Biochemist: The target is an anti-sigma factor antagonist from Streptomycetaceae: MEMNDPANAAAMPAPDGPGAEFRRTDDGALVCSLAGELDLDGVLAVGPALEEAVRSGAPLMVVDLSRVGFCDSSGLNLLLRTRTDADSAGTALRLAGAPDQLLRLLEITGADRVFALEPTLEHALAAR

The starting design is a minibinder of 81 residues: SLKKLYEALRPNELEYAFNPKSGLEELTTHLATDLEIIKHFSDPEIRRKAKKNALRWLKAIIKQFPEHEPEKDYFLELINQ

Predicted complex (target, then binder):
């Protein structure tokens, strides 16, 4: 079964709805890669795992947002709660690869003032 | 009033809004965020999602804090822009 059949690409929603993947780098940073839409349903799907990860004791957590397709007030609140939890845990938090829609949302709400925003995951990991 | 609270939450000082002191402030922050999306984005799908969410938050505010019912139409007009 070929997932890349051209006849399927135009109409099929991606099979990878909202999700989170976690990995540790060699120097101990925790990378959380989010995908899908960060709306109410997305927050319900990934929020518990993100909450647990931020408390894992890593010195740095990077949230890779490069595969997020949409973010609204629910998604923004998840990110803000994650920031609060990271502060409480003594974990540095960086957001990497935020798509244009999310960057604009952060700007119009003023929330860009409270996050360490990096253009790519590579930049976020290098800024140790 | 709800209008006054909304206007206080719109400034770039959202740090206060993200540490709300009441349920009304929390719900109103959600509404305000979606209204900013409606105001600043032209993409029809982004606007549609924000309008749907803003209506949901406005209804929640009026249900939980019915004293603000007289201001409902003001916010409905903002949502439908």
């Amino acid at each position: 079964m070929e997932m890349n059949d051209p006849a399927n690409a135009a109409a099929m929603p991606a099979p990878d709805g909202p999700g989170a993947e976690f990995r540790r780098t060699d120097d101990g940073a925790l990378v959380c890669s989010l995908a899908g839409e960060l709306d109410l349903d997305g927050v319900l799907a990934v929020g518990p795992a993100l909450e647990e990860a931020v408390r894992s004791g890593a010195p740095l957590m990077v949230v890779d947002l490069s595969r997020v397709g949409f973010c609204d007030s629910s998604g923004l609140n998840l990110l803000l709660r994650t920031r609060t939890d990271a502060d409480s845990a003594g974990t540095a938090l960086r957001l990497a690869g935020a798509p244009d829609q999310l960057l604009r949302l952060l700007e119009i709400t003023g929330a860009d003032r409270v996050f360490a925003l990096e253009p790519t995951l590579e930049h976020a990991l290098a800024a140790r | 009033s709800l209008k006054k609270l909304y206007e206080a939450l719109r400034p770039n000082e959202l740090e206060y809004a993200f540490n709300p002191k009441s349920g009304l402030e929390e719900l109103t922050t959600h509404l305000a965020t979606d209204l900013e999306i409606i105001k600043h984005f032209s993409d029809p799908e982004i606007r549609r999602k924000a309008k749907k969410n803003a209506l949901r938050w406005l209804k929640a505010i009026i249900k939980q804090f019915p004293e603000h019912e007289p201001e409902k139409d003001y916010f409905l007009e903002l949502i439908n822009q």

Where do they meet?

Structural biologist: On a mostly helical face of the target, with adjoining loops. The structures, and every effect on binding, come from a model's predictions and are not measured. In binder helix 2, L14 and F18 lie against target G110 and L80, respectively. In helix 3, H30 and T33 meet target S73, I37 rests on target D72 and L105, and H40 on target I108. Binder F41, in a loop, touches target Q101, R104 and I108. From helix 4, I46 and K49 contact target F70, K49 forms a salt bridge with target E37, and N53 hydrogen-bonds to target D72.

Biochemist: What does the mutation L14->Y do in the binder?

Structural biologist: Predicted affinity is about the same, so the starting design remains the incumbent, the best so far. Leucine sits against target G110, whereas tyrosine finds no stable partner. That contact seems to matter little in this design.

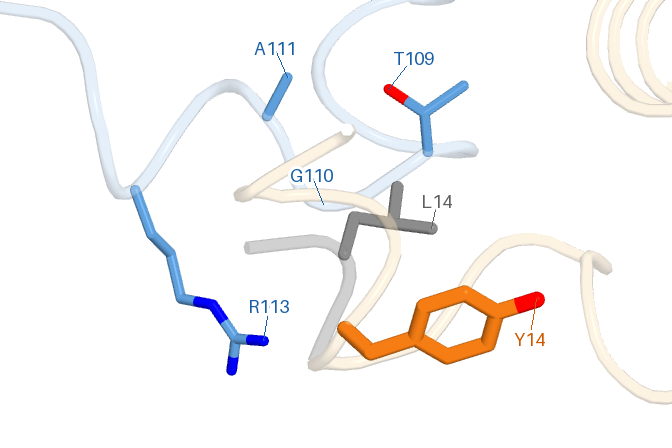
L14->Y, with the old side chain gray, the new one orange, and target T109, G110, A111 and R113 blue. These views use one predicted model apiece and draw its polar contacts as dashes; only those that persist from model to model count as bonds in the text.

Biochemist: And its neighbor, E13->I?

Structural biologist: That is a far better predicted binder, and it becomes the incumbent. The glutamate in helix 2 has no lasting contact, while isoleucine settles against target T109. Binder D34 also gains a hydrogen bond to the backbone of target S73. A nonpolar branch probably suits the threonine's methyl group better than a carboxylate does, and may help seat the binder as a whole.

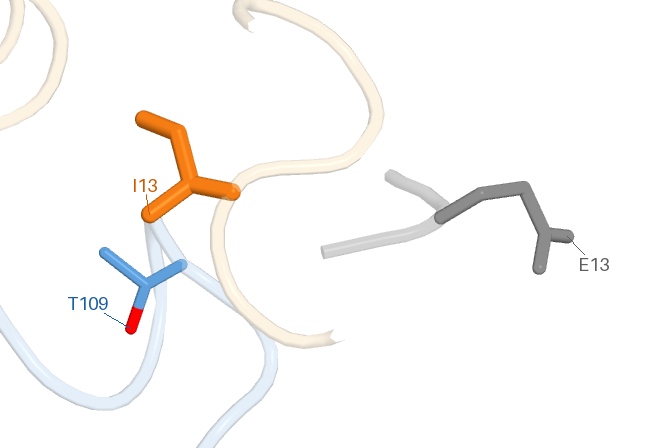
E13->I beside target T109, with the old binder superimposed on the new pose.

Biochemist: How about the same exchange in helix 3, E36->I?

Structural biologist: The calculation strongly disfavors it. Glutamate only grazes target I108, and isoleucine makes fuller contact there. However, binder D34 loses its hydrogen bonds to target S73, and binder H30 comes away from target N77. The local gain may shift the helix at the expense of its polar contacts.

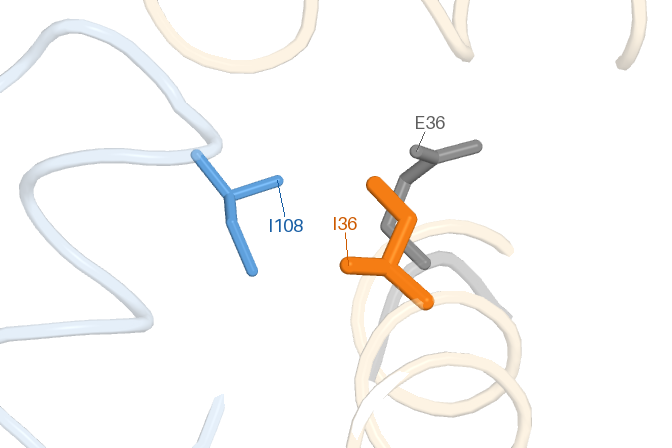
E36->I next to target I108.

Biochemist: What happens with W57->K?

Structural biologist: Predicted affinity is much lower, so W57 stays. This helix 4 tryptophan lightly brushes target L40, S73 and S74. Lysine forms a salt bridge with target D72, but a hydrogen bond from binder D34 to target S73 disappears. The broad ring may support that region in a way a flexible, charged chain cannot.

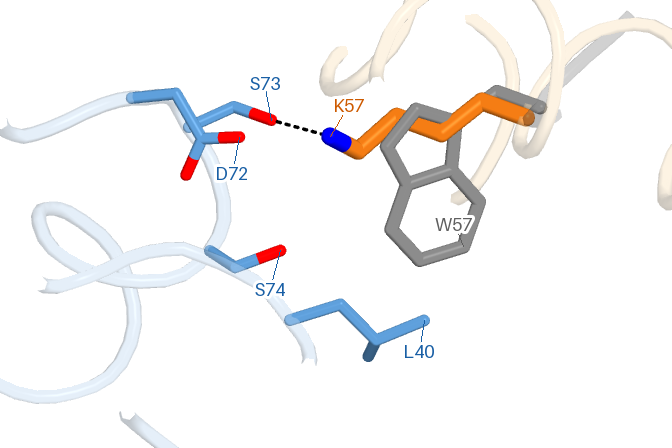
W57->K with target L40, D72, S73 and S74.

Biochemist: How does F18->L compare with the incumbent?

Structural biologist: It is superior by the score, making E13->I/F18->L the incumbent. Before this step, the helix 2 phenylalanine touches target L80, R83 and V114; leucine keeps only L80. Two leucines are a reasonable hydrophobic match, but the contacts do not explain the gain.

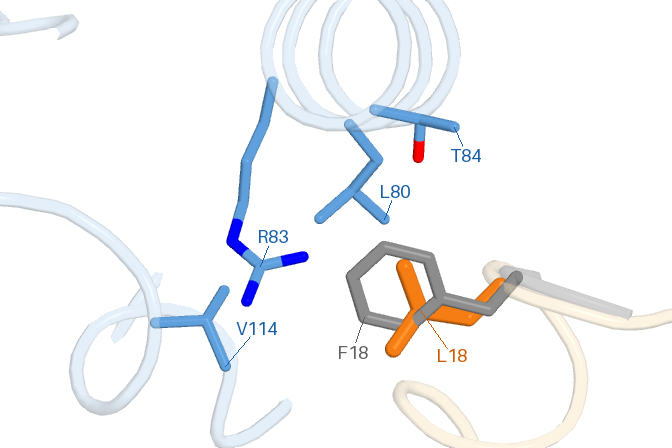
F18->L with target L80, R83, T84 and V114.

Biochemist: What about E15->D, on the same helix?

Structural biologist: The calculation has no real preference, and E15 is retained. Neither side chain engages the target consistently, and shortening it leaves the charge as it was.

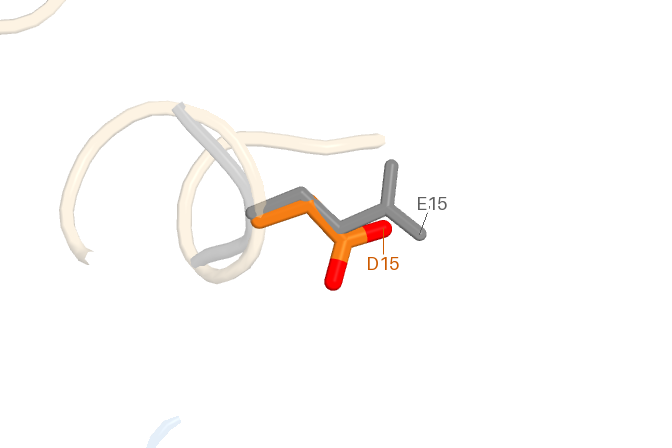
E15->D, with no target residue near enough to draw.

Biochemist: What comes of T33->I?

Structural biologist: It is about as likely to bind, by the model, and is not carried forward. Threonine in helix 3 lies against target S73. Isoleucine does too, and also reaches target L76, but the added hydrophobic contact brings no evident benefit.

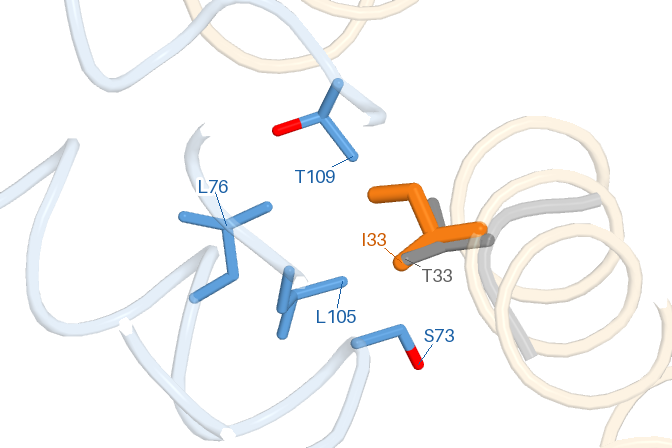
T33->I among target S73, L76, L105 and T109.

Biochemist: And reversing a charge with E26->R?

Structural biologist: Predicted affinity hardly moves, so the incumbent stands. Neither glutamate nor arginine holds a target contact from this helix 3 position, which probably explains the indifference to charge.

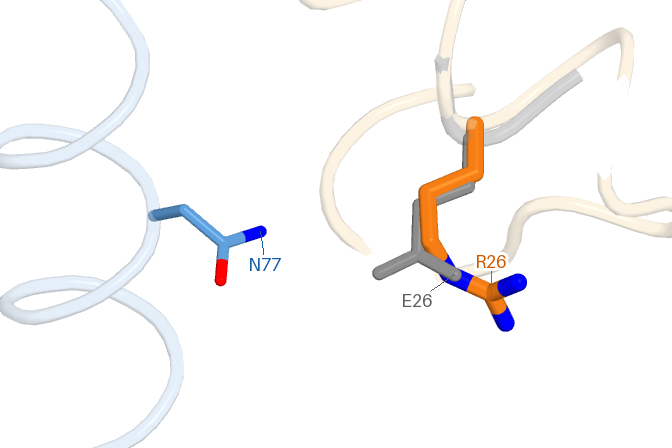
E26->R, shown with target N77.

Biochemist: Where does H30->T land?

Structural biologist: About level by the score, and H30 stays. Histidine hydrogen-bonds to target S73 and leans on both S73 and N77, while threonine hydrogen-bonds to N77 instead. Elsewhere, binder N53 gains packing against target D72 and a hydrogen bond to target S73, and binder L14 loses touch with target L80. These changes may offset one another.

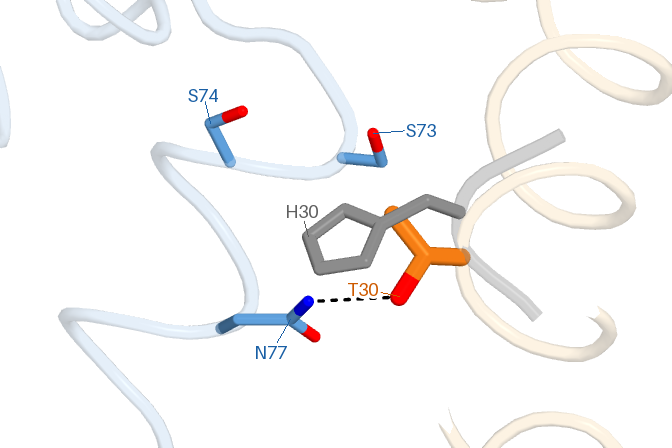
H30->T near target S73, S74 and N77.

Biochemist: In helix 4, what does K49->Y do?

Structural biologist: It gives a far poorer predicted binder and is dropped. Lysine lies along target E37 and F70, with its amino group forming a salt bridge to E37. Tyrosine still touches both but cannot pair charges, which points to the salt bridge as the important loss.

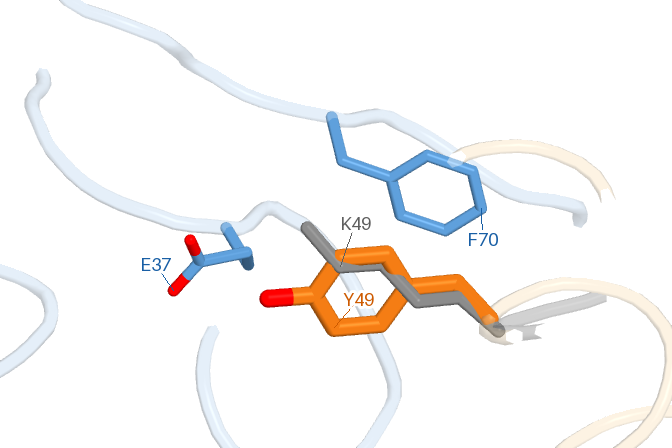
K49->Y facing target E37 and F70.

Biochemist: Back in helix 2, how does A17->R fare?

Structural biologist: By the model, it is much less likely to bind, so alanine remains. Alanine just skims target N77 and L80. Arginine presses against target L76, N77 and L80 and hydrogen-bonds to the backbone of S73, while binder L18 loses its contact with L80. A long, charged side chain probably crowds this partly hydrophobic spot, whatever contacts it adds.

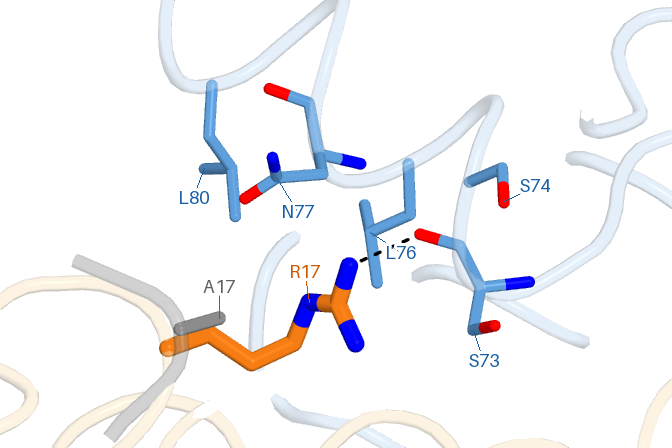
A17->R with target S73, S74, L76, N77 and L80.

Biochemist: And K49->L?

Structural biologist: It is far inferior by the score, and lysine is kept. Leucine still meets target F70, and binder I46 gains contact there too, but both the packing and the salt bridge with target E37 are gone. Tyrosine and leucine both lack a positive charge, which strengthens the inference that the charge pair matters.

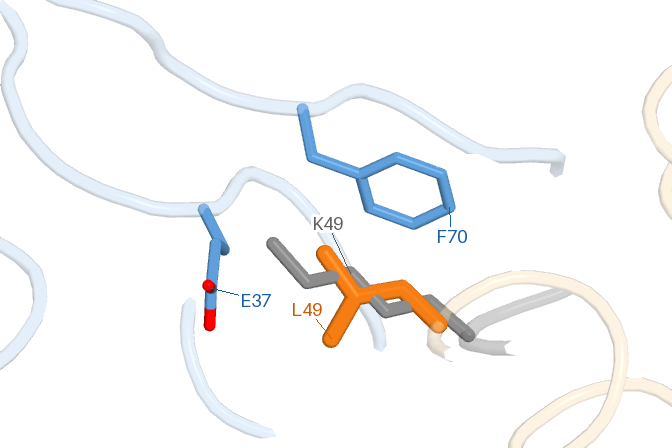
K49->L beside target E37 and F70.

Biochemist: What is the effect of N53->A?

Structural biologist: Predicted affinity is higher, and the incumbent is now E13->I/F18->L/N53->A. Asparagine in helix 4 hydrogen-bonds to target D72, which alanine scarcely reaches. Meanwhile, binder D34 gains packing against target S73. The smaller side chain may let that region fit more closely, outweighing the lost hydrogen bond.

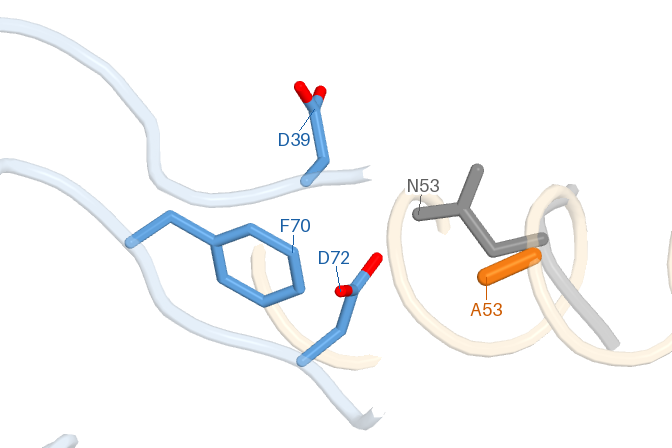
N53->A with target D39, F70 and D72.

Biochemist: On that background, what about H30->R?

Structural biologist: It is neither favored nor disfavored by the calculation, so histidine stays. Arginine preserves the packing with target S73 and N77, and hydrogen-bonds to target S74 in place of S73. As with threonine, a different polar side chain seems able to find a partner in this patch.

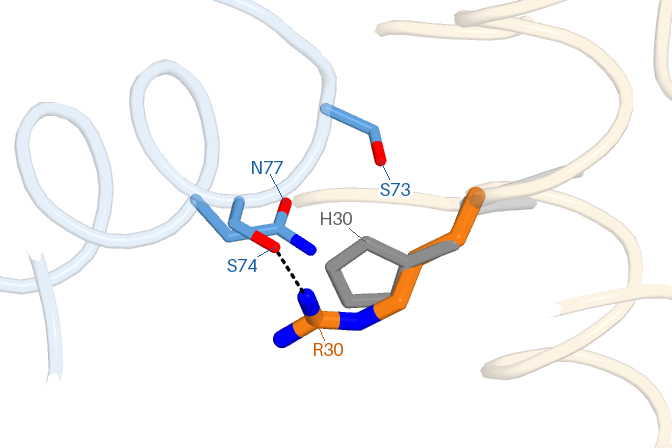
H30->R alongside target S73, S74 and N77.

Biochemist: How does the step Q64->K turn out?

Structural biologist: It yields a comparable predicted binder, leaving the incumbent in place. Neither glutamine nor lysine makes a persistent target contact from this part of helix 4, so the added charge has no obvious partner.

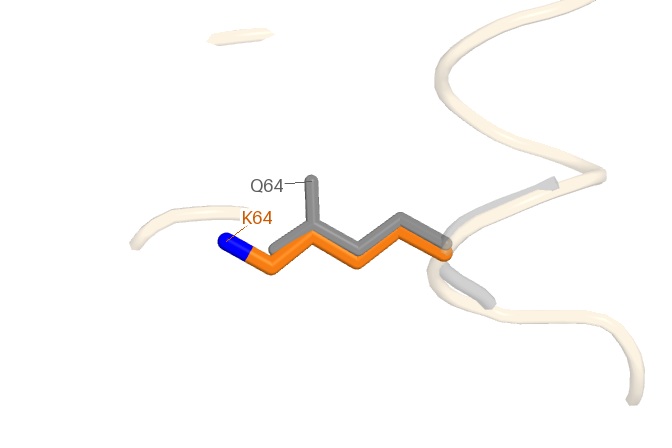
Q64->K, with no target residue within drawing range.

Biochemist: What does L18->F do, restoring the original residue?

Structural biologist: Predicted affinity is essentially unchanged, and leucine stays. Phenylalanine keeps target L80 and adds target V114, while binder L14 loses its contacts with target G110 and V114, so the two binder residues may compete for space. Leucine's earlier advantage does not reappear with A53 present, so it may depend on the background and deserves some caution.

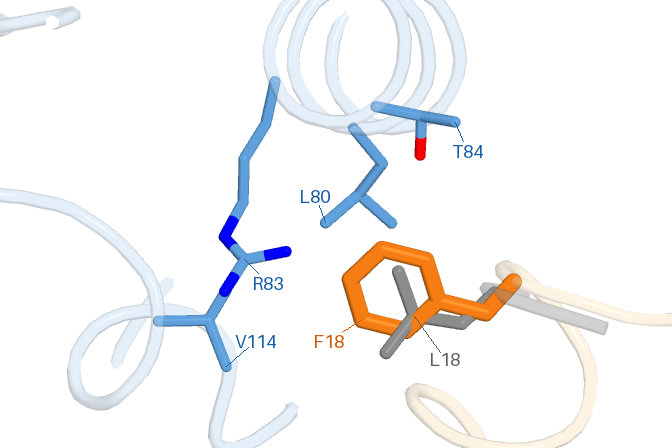
L18->F near target L80, R83, T84 and V114.

Biochemist: Which design is best overall?

Structural biologist: E13->I/F18->L/N53->A, a far better predicted binder than the start, with a confidently modelled interface. Its sequence is: SLKKLYEALRPNILEYALNPKSGLEELTTHLATDLEIIKHFSDPEIRRKAKKAALRWLKAIIKQFPEHEPEKDYFLELINQ

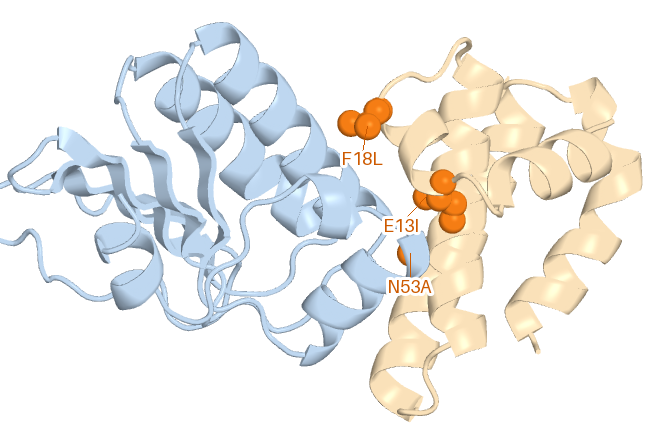
The whole final complex, with the target pale blue, the binder pale orange, and side chains that differ from the start as orange spheres.

Biochemist: So what does this target want from a binder?

Structural biologist: The predictions favor a nonpolar face on binder helix 2. Isoleucine at 13, against target T109, gives the largest gain, and either leucine or phenylalanine at 18 can cover target L80. Binder L14 spans target L80, G110, A111 and V114 in the final model, though tyrosine is tolerated there in the starting design. In helix 4, they favor the positive charge of K49 opposite target E37, a small residue at 53, and tryptophan over lysine at 57.

Target S73 appears to be the polar center, with hydrogen bonds to binder H30, D34 and W57 in the final complex. Position 30 also accepts threonine or arginine, whereas both mutations that cost D34 a hydrogen bond are strongly disfavored. Binder I37, H40, F41 and I46 cover the target helix from Q101 to I108, and binder R56 meets target L40, but these positions, like D34, are not varied, so their preferences remain open.

The calculations argue against removing the charge at binder position 49, forcing arginine into 17, or placing isoleucine at 36. The mutations at 15, 26, 33 and 64 make little difference. An added contact seems worthwhile only when the interactions around target S73, E37 and L80 survive it.